A glutamate on a loop stands out at this site on the Hsp20/alpha crystallin family protein of Exilibacterium tricleocarpae: the starting nanobody reaches it from CDR1, CDR2 and the framework. All structures and binding outcomes here are computer predictions, not measurements.

Target: MMAMTTSLSALMKSLLRLDAESHRGVAWQPLADIYRGENEWLLKVELAGVRAEDLQLRPQGRRLLLRGLRRDQLAPCIHISQSMEIAYNRFERVFDFAFDVEAARIETEYRDGMLYIHLRVGDIR

Starting nanobody: QVQLVESGGALVQPGGSLRLSCAASGFTFSIENARWYRQAPGKEREWVAGMNRILDVKSYEDSVKGRFTISRDDARNTVYLQMNSLKPEDTAVYYCNVLYDGEYWGQGTQVTVSS

The predicted pose of the binder on its target:
Amino acid sequence: MMAMTTSLSALMKSLLRLDAESHRGVAWQPLADIYRGENEWLLKVELAGVRAEDLQLRPQGRRLLLRGLRRDQLAPCIHISQSMEIAYNRFERVFDFAFDVEAARIETEYRDGMLYIHLRVGDIR
Amino acid sequence: QVQLVESGGALVQPGGSLRLSCAASGFTFSIENARWYRQAPGKEREWVAGMNRILDVKSYEDSVKGRFTISRDDARNTVYLQMNSLKPEDTAVYYCNVLYDGEYWGQGTQVTVSS
């Protein structure tokens, strides 16, 4: 009955692409690498072209919500579109953890279009 | 309902100072980010300054660096733009913009710099 798991995944990807194109309540998802160390986590998120002031990072229970806008700031000399692949406007990425993120110490650095999020967890009091 | 209201715009002489305020109401938590835009008559709206609380970042357009300072007051849920050494080219309507559960804009406040 669920032999179409691959088809569902393809459908989900199509819906996400349509969401990026249709722009209503729809957000693209930044790519991210996640590293785990002793009592800490490092998230590295690719956000090329996103200004620091356009980022939102909010702990909510066991989730860390990353949201914001990538603004299209193309120079005034606009020609006819030939190929359009970069997603703009709203983005959203949710990171789920097994611990209360609101209780974790969060440190961030944003440079060269990369957001580094350092979470310290466990026995930190 | 979430609203942003700018205030503090005025007529001021060149070299003068103004502080713009952007008061947020209807927010259930402190403002995390904010940016100021300005639009002079007949021109495109341009970004002036921005801030992000959690990243501890403040950034400025080159032409206002060293003269303008963005800041916030969490207790009042208000964002400020301190404008010093004002020049005639700073004349514009200034708009506050905040990302919350969506993107919000204020109605704008007029700043006029002339002798």

That glutamate is target Glu53. Numbering is sequential along each chain, not by an antibody scheme. Mutations are always in the binder and are made on the parent, the best design so far.

## Design 1

Would ordering Phe29 to His with Arg35 to Phe give me a better binder?

Result: No, a far worse one is predicted. The parent's Phe29 rests on target Arg58, while Arg35 hydrogen-bonds to the backbone of target Glu53 and forms a salt bridge with target Asp54. Phenylalanine can make neither polar link, though the variant's placement is uncertain.

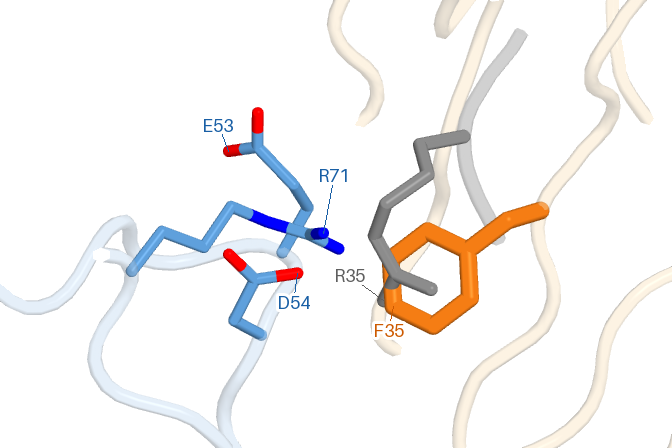
Arg35 to Phe, with the old side chain gray, the new one orange, and target Glu53, Asp54 and Arg71 blue. Here and below, any dashes link polar atoms that lie close in one sampled model; only those that persist from model to model count as bonds in the text.

## Design 2

What happens to binding with Asn33 to Val, Arg35 to Tyr and Asn97 to Gln?

Result: Predicted binding gets much weaker. No reliable pose emerges. Losing Arg35's salt bridge may contribute, as may disturbing Asn97's hydrogen bond to target Arg71.

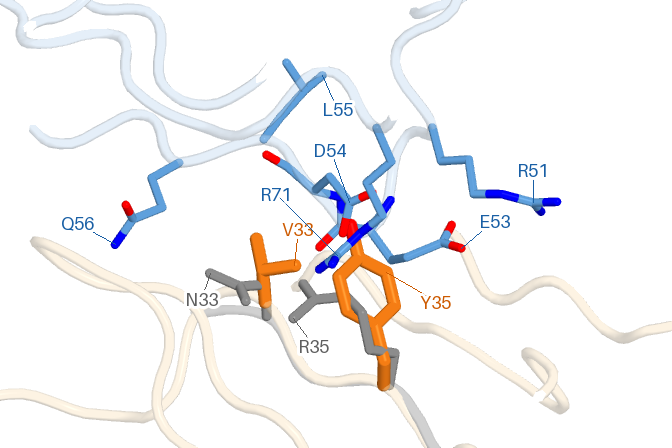
Arg35 to Tyr and Asn33 to Val, overlaid on the parent's pose near target Glu53, Asp54 and Gln56.

## Design 3

With Phe29 to Tyr, Ala34 to Ser, Arg35 to His and Val57 to Pro, does the nanobody bind more tightly?

Result: No; modelled binding is far weaker. The new contacts are uncertain, but histidine probably cannot keep the salt bridge, and proline may distort CDR2 where Val57 meets target Ala52.

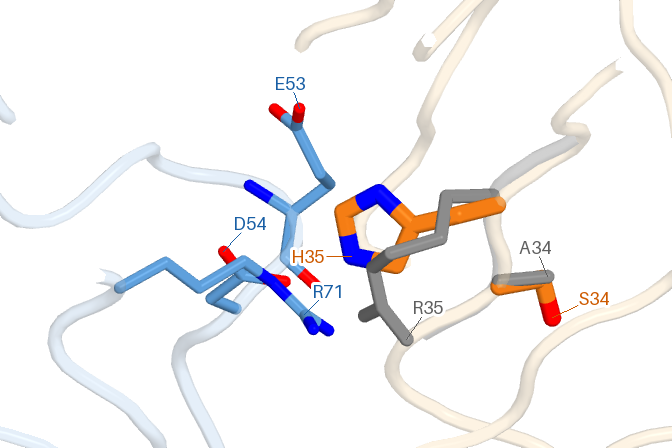
Arg35 to His and Ala34 to Ser, overlaid near target Glu53, Asp54 and Arg71.

## Design 4

Do Val57 to Leu and Tyr100 to Arg make the binder less effective?

Result: Yes, it is predicted to be less effective. Tyr100's backbone hydrogen-bonds to target Gln56 and Arg67. Another positive charge near target Arg58 and Arg67 may be unwelcome, though no dependable structure confirms this.

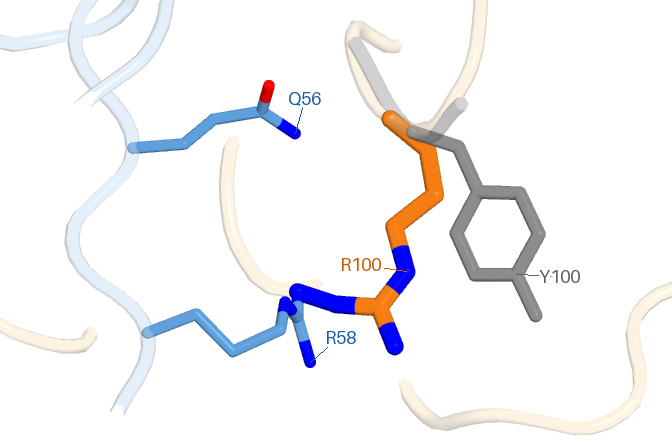
Tyr100 to Arg beside target Gln56 and Arg58.

## Design 5

Would Phe29 to Met, Arg35 to Gly and Leu55 to Glu give me a better binder?

Result: No, a much worse one is expected, with no clear pose. Binder Leu55 nestles against target Ala52, Leu55, Thr108 and Tyr110, a largely nonpolar patch where burying a charge is probably costly. Glycine also removes Arg35's side-chain contacts.

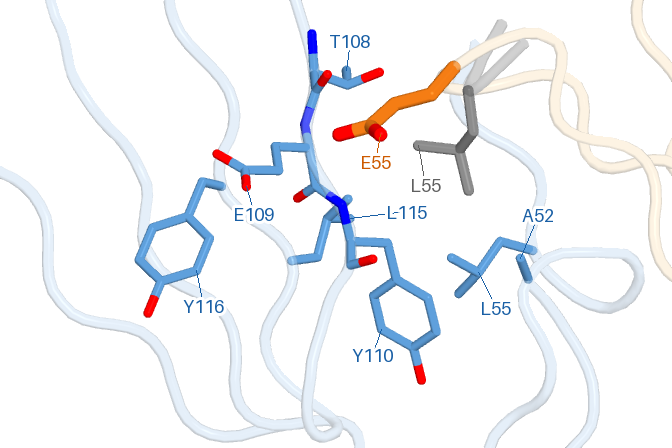
Leu55 to Glu, overlaid near target Ala52, Leu55, Thr108 and Tyr110.

## Design 6

What happens if we go with Asn33 to Ser and Arg35 to Ser?

Result: Predicted binding improves, and this becomes the parent. Asn33 only grazes target Glu53, whereas Ser33 lies against it and hydrogen-bonds to its backbone, taking over from Arg35. Ser35 gives up the salt bridge but removes a positive charge close to target Arg71. Either mutation, or both, could explain the gain.

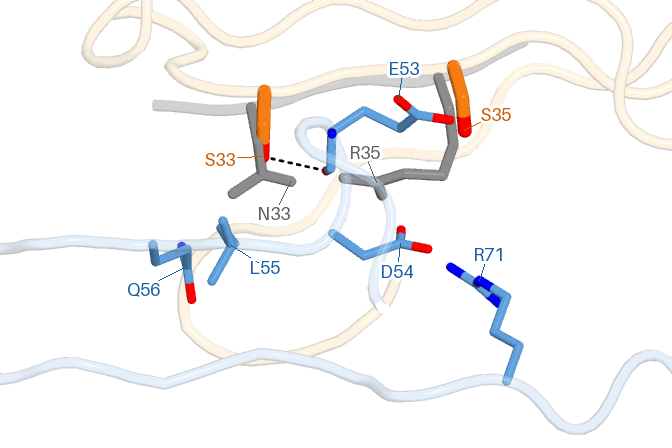
Arg35 to Ser and Asn33 to Ser beside target Glu53, Asp54 and Arg71.

## Design 7

Do Gly50 to Asp, Asn52 to Ser, Val57 to Arg and Glu103 to Asp tighten binding?

Result: No; computed binding is far weaker, and the pose is unresolved. Asn52 hydrogen-bonds to the backbone of target Ala52 and Leu55, and Glu103 pairs with target Arg71. Their shorter replacements may not reach.

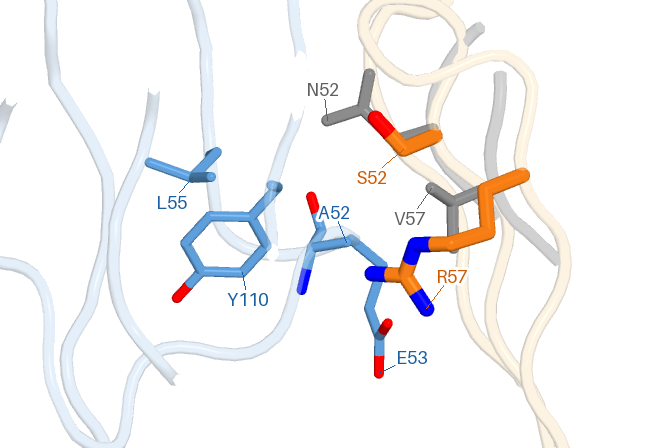
Asn52 to Ser and Val57 to Arg, overlaid near target Ala52, Glu53, Leu55 and Tyr110.

## Design 8

Do Ser35 to Ile, Met51 to Ile, Asn52 to Phe and Glu103 to Tyr render the binder less effective?

Result: Yes, far less effective in the prediction. Its geometry is unclear, but these aromatic side chains cannot reproduce Asn52's hydrogen bonds or Glu103's salt bridge, a plausible cause.

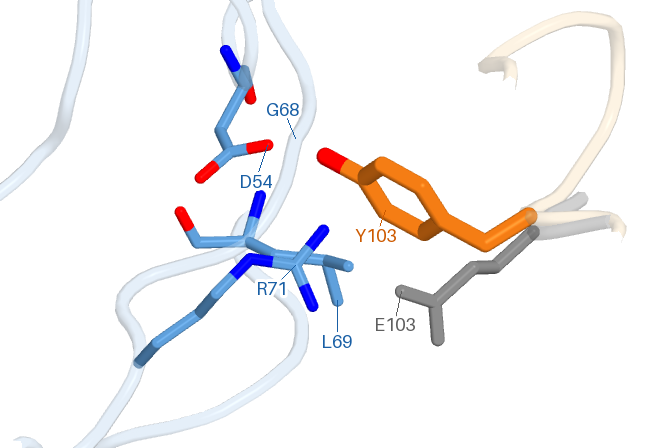
Glu103 to Tyr, overlaid near target Leu69 and Arg71.

## Design 9

Would ordering Val57 to Leu, Ser59 to Pro, Leu99 to Arg and Glu103 to Lys get me a better binder?

Result: No, a far worse one is predicted. Proline removes Ser59's hydrogen bond to target Glu53, and the new positive charges may repel target Arg71. Without a trustworthy pose, this remains inference.

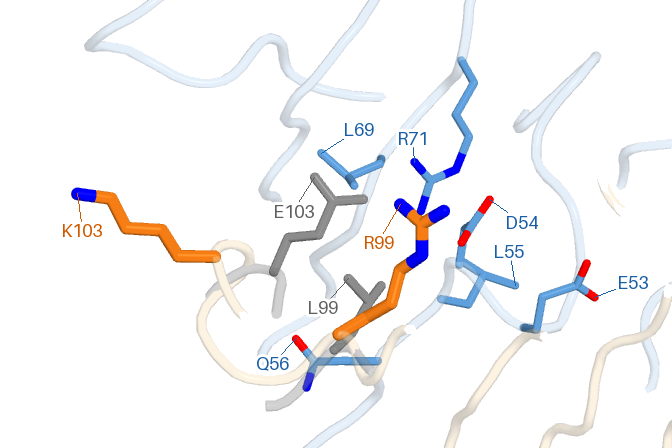
Leu99 to Arg and Glu103 to Lys, overlaid near target Asp54, Gln56, Leu69 and Arg71.

## Design 10

What happens to binding with Ser59 to Thr and Tyr100 to Trp?

Result: Nothing really; predicted binding is roughly unchanged, so the parent stays. Thr59 keeps a hydroxyl and the hydrogen bond to target Glu53. Trp100 retains the backbone bond to target Gln56 and adds one to target Arg67. Perhaps offsetting this, Val57 loses its packing against target Ala52, and Leu99 against target Gln56.

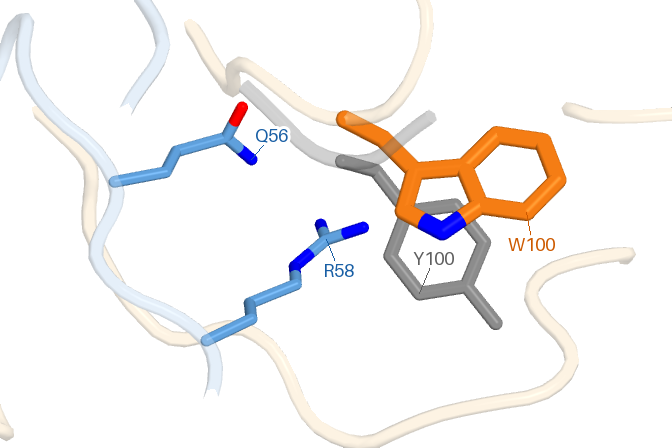
Tyr100 to Trp beside target Gln56 and Arg58.

## Design 11

With Asn52 to Asp, Asn97 to Glu and Tyr100 to His, is binding tighter than the parent's?

Result: No; it is modelled as much weaker, with no settled pose. Aspartate lacks the amide hydrogens that Asn52 can donate to the target backbone and brings negative charge near target Glu53, which may be part of the cost.

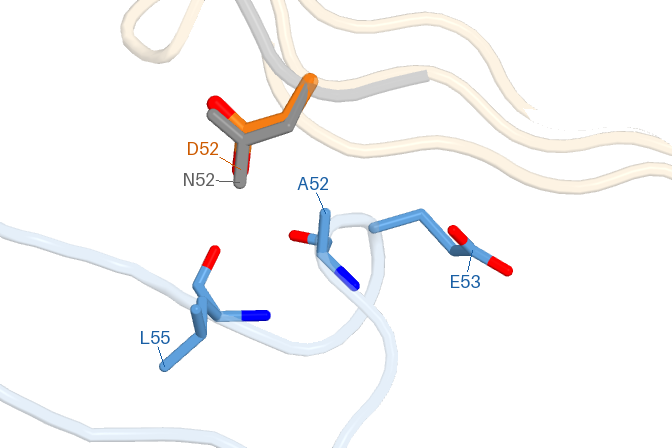
Asn52 to Asp, overlaid near target Ala52, Glu53 and Leu55.

## Design 12

Do Ala34 to Arg, Leu55 to Val and Val57 to Leu make the binder less effective?

Result: Yes, it is expected to be far less effective. Valine may underfill the patch by target Tyr110, and arginine may crowd alanine's small space. The complex is too uncertain to tell.

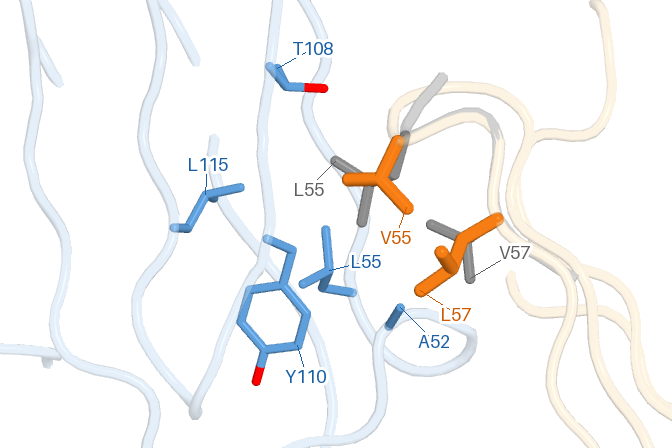
Leu55 to Val and Val57 to Leu beside target Ala52, Thr108 and Tyr110.

## Design 13

Would Glu32 to Asn, Asn52 to Gly, Val57 to Leu and Tyr100 to Asp give me a better binder?

Result: No, the prediction is far worse, without a reliable placement. Glu32 has no steady target contact to lose, so Asn52's missing amide is a likelier cause, though the other mutations may contribute.

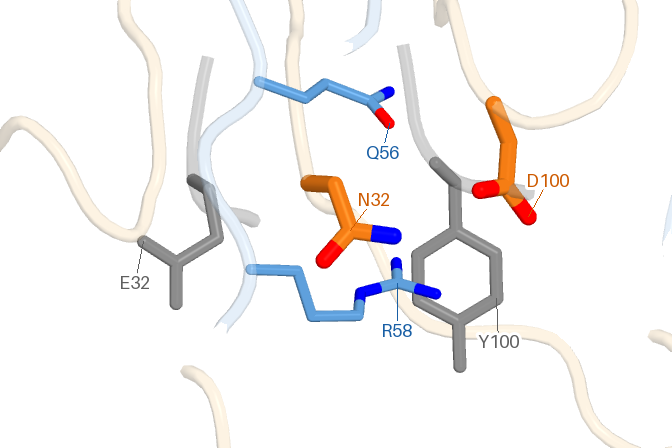
Tyr100 to Asp and Glu32 to Asn beside target Gln56 and Arg58.

## Design 14

What happens if we go with Ser59 to Thr, Leu99 to Val and Tyr100 to Trp?

Result: Computed binding improves, and all three mutations carry forward. Where Leu99 leans on target Asp54 and Gln56, Val99 sits against target Gly68 and Leu69, its backbone bonding to target Gln56. Trp100 now spreads across target Gln56, Arg58, Leu65 and Arg67. Binder Ser30, Ser33 and Asp101 gain hydrogen bonds to target Arg58, Leu55 and Arg90, respectively.

Only Val99 separates this from Design 10, so it makes the difference in this setting, perhaps because its smaller side chain lets the tryptophan settle.

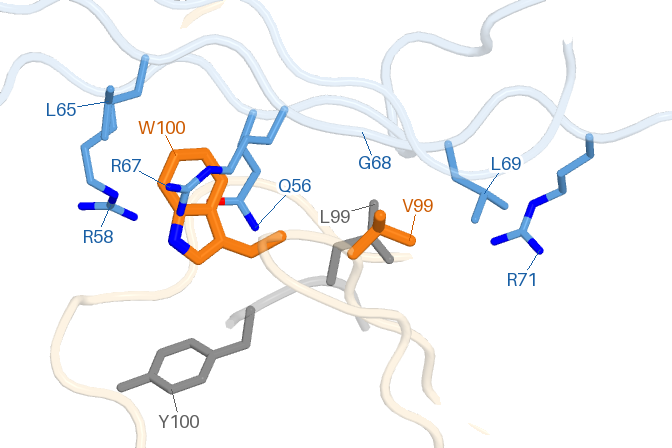
Leu99 to Val and Tyr100 to Trp beside target Gln56, Arg58, Leu65, Arg67 and Leu69.

## Design 15

Do Phe29 to Leu and Gly50 to Leu tighten binding?

Result: No; predicted binding is far weaker. The variant cannot be placed with confidence. Leu29 offers target Arg58 no aromatic face, and Leu50 may crowd target Glu53, which glycine only brushes.

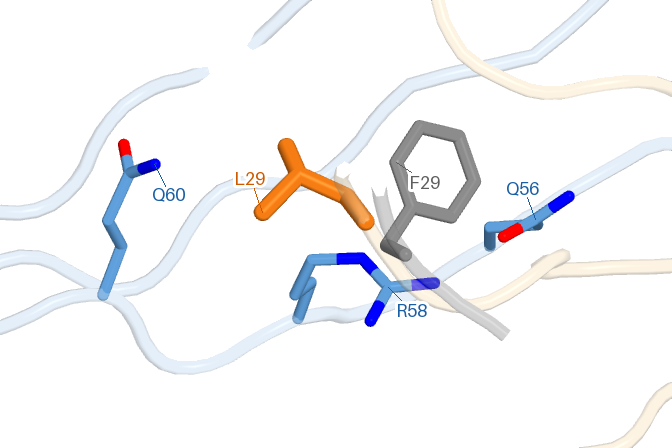
Phe29 to Leu, overlaid near target Gln56, Arg58 and Gln60.

## Design 16

Do Phe29 to Trp, Ala34 to Ser, Ile54 to Arg and Gly102 to Asp render the binder less effective?

Result: No, it is predicted to be more effective, and it becomes the parent. Arg54 keeps Ile54's contacts with target Leu57 and Thr108, adding a hydrogen bond to the former's backbone and packing against the latter. Trp29 keeps a ring on target Arg58, while Ser34 and Asp102 scarcely meet the target. Glu32's backbone gains a bond to target Gln56, and binder Leu55 loses its packing against target Leu55. No single mutation can take the credit.

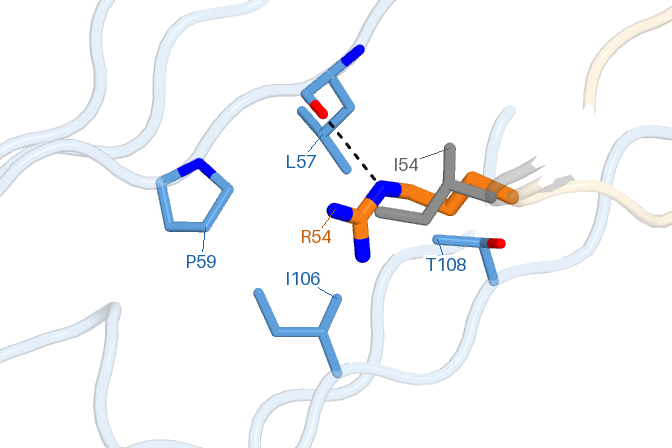
Ile54 to Arg beside target Leu57, Pro59, Ile106 and Thr108.

## Design 17

Would ordering Arg54 to Trp, Asn97 to Lys, Val99 to Met and Trp100 to Ser give me a better binder?

Result: No, a much worse one is expected. Its contacts are uncertain, but serine cannot cover Trp100's broad footprint, and Lys97 may repel target Arg71.

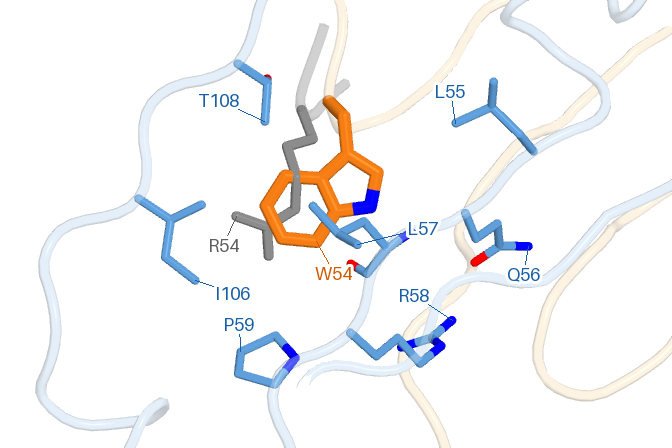
Arg54 to Trp, overlaid near target Leu57, Pro59, Ile106 and Thr108.

## Which design comes out best?

Design 16 does, with a confidently modelled interface and far better predicted binding than the start. It carries Phe29 to Trp, Asn33 to Ser, Ala34 to Ser, Arg35 to Ser, Ile54 to Arg, Ser59 to Thr, Leu99 to Val, Tyr100 to Trp and Gly102 to Asp.

Final nanobody: QVQLVESGGALVQPGGSLRLSCAASGFTWSIESSSWYRQAPGKEREWVAGMNRRLDVKTYEDSVKGRFTISRDDARNTVYLQMNSLKPEDTAVYYCNVVWDDEYWGQGTQVTVSS

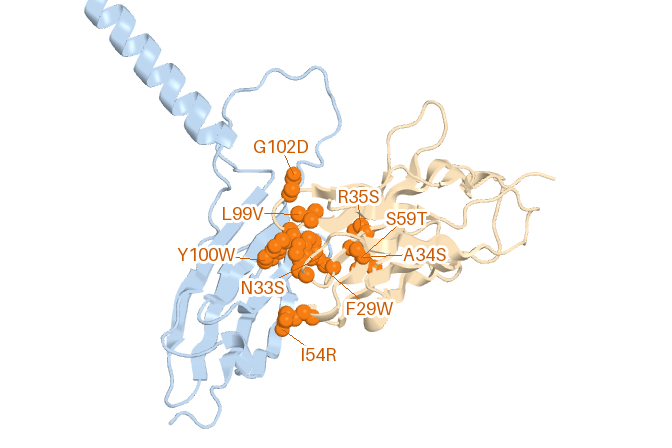
The final complex, target pale blue and binder pale orange, with side chains that differ from the start as orange spheres.

## What does this target want from a binder?

Around target Glu53, the predictions favor neutral hydrogen-bonding partners: binder Ser33 and Asn52 for the exposed target backbone, and Trp47 and a hydroxyl at 59 for the glutamate. Binder Leu55 covers the nonpolar patch by target Tyr110, while the long Arg54 reaches the backbone of target Leu57.

They also favor aromatic rings at binder 29 and 100 against target Arg58, with compact Val99 beside Trp100. Target Arg71 is met by polar or acidic partners, binder Tyr37, Asn97 and Glu103.

Since mutations come in groups, the warnings are tentative. The predictions disfavor replacing binder Asn52 or Glu103, putting rings or large nonpolar groups at 35, enlarging Gly50, shrinking or charging binder Leu55, and adding positive charge to CDR3, which faces the target's arginines.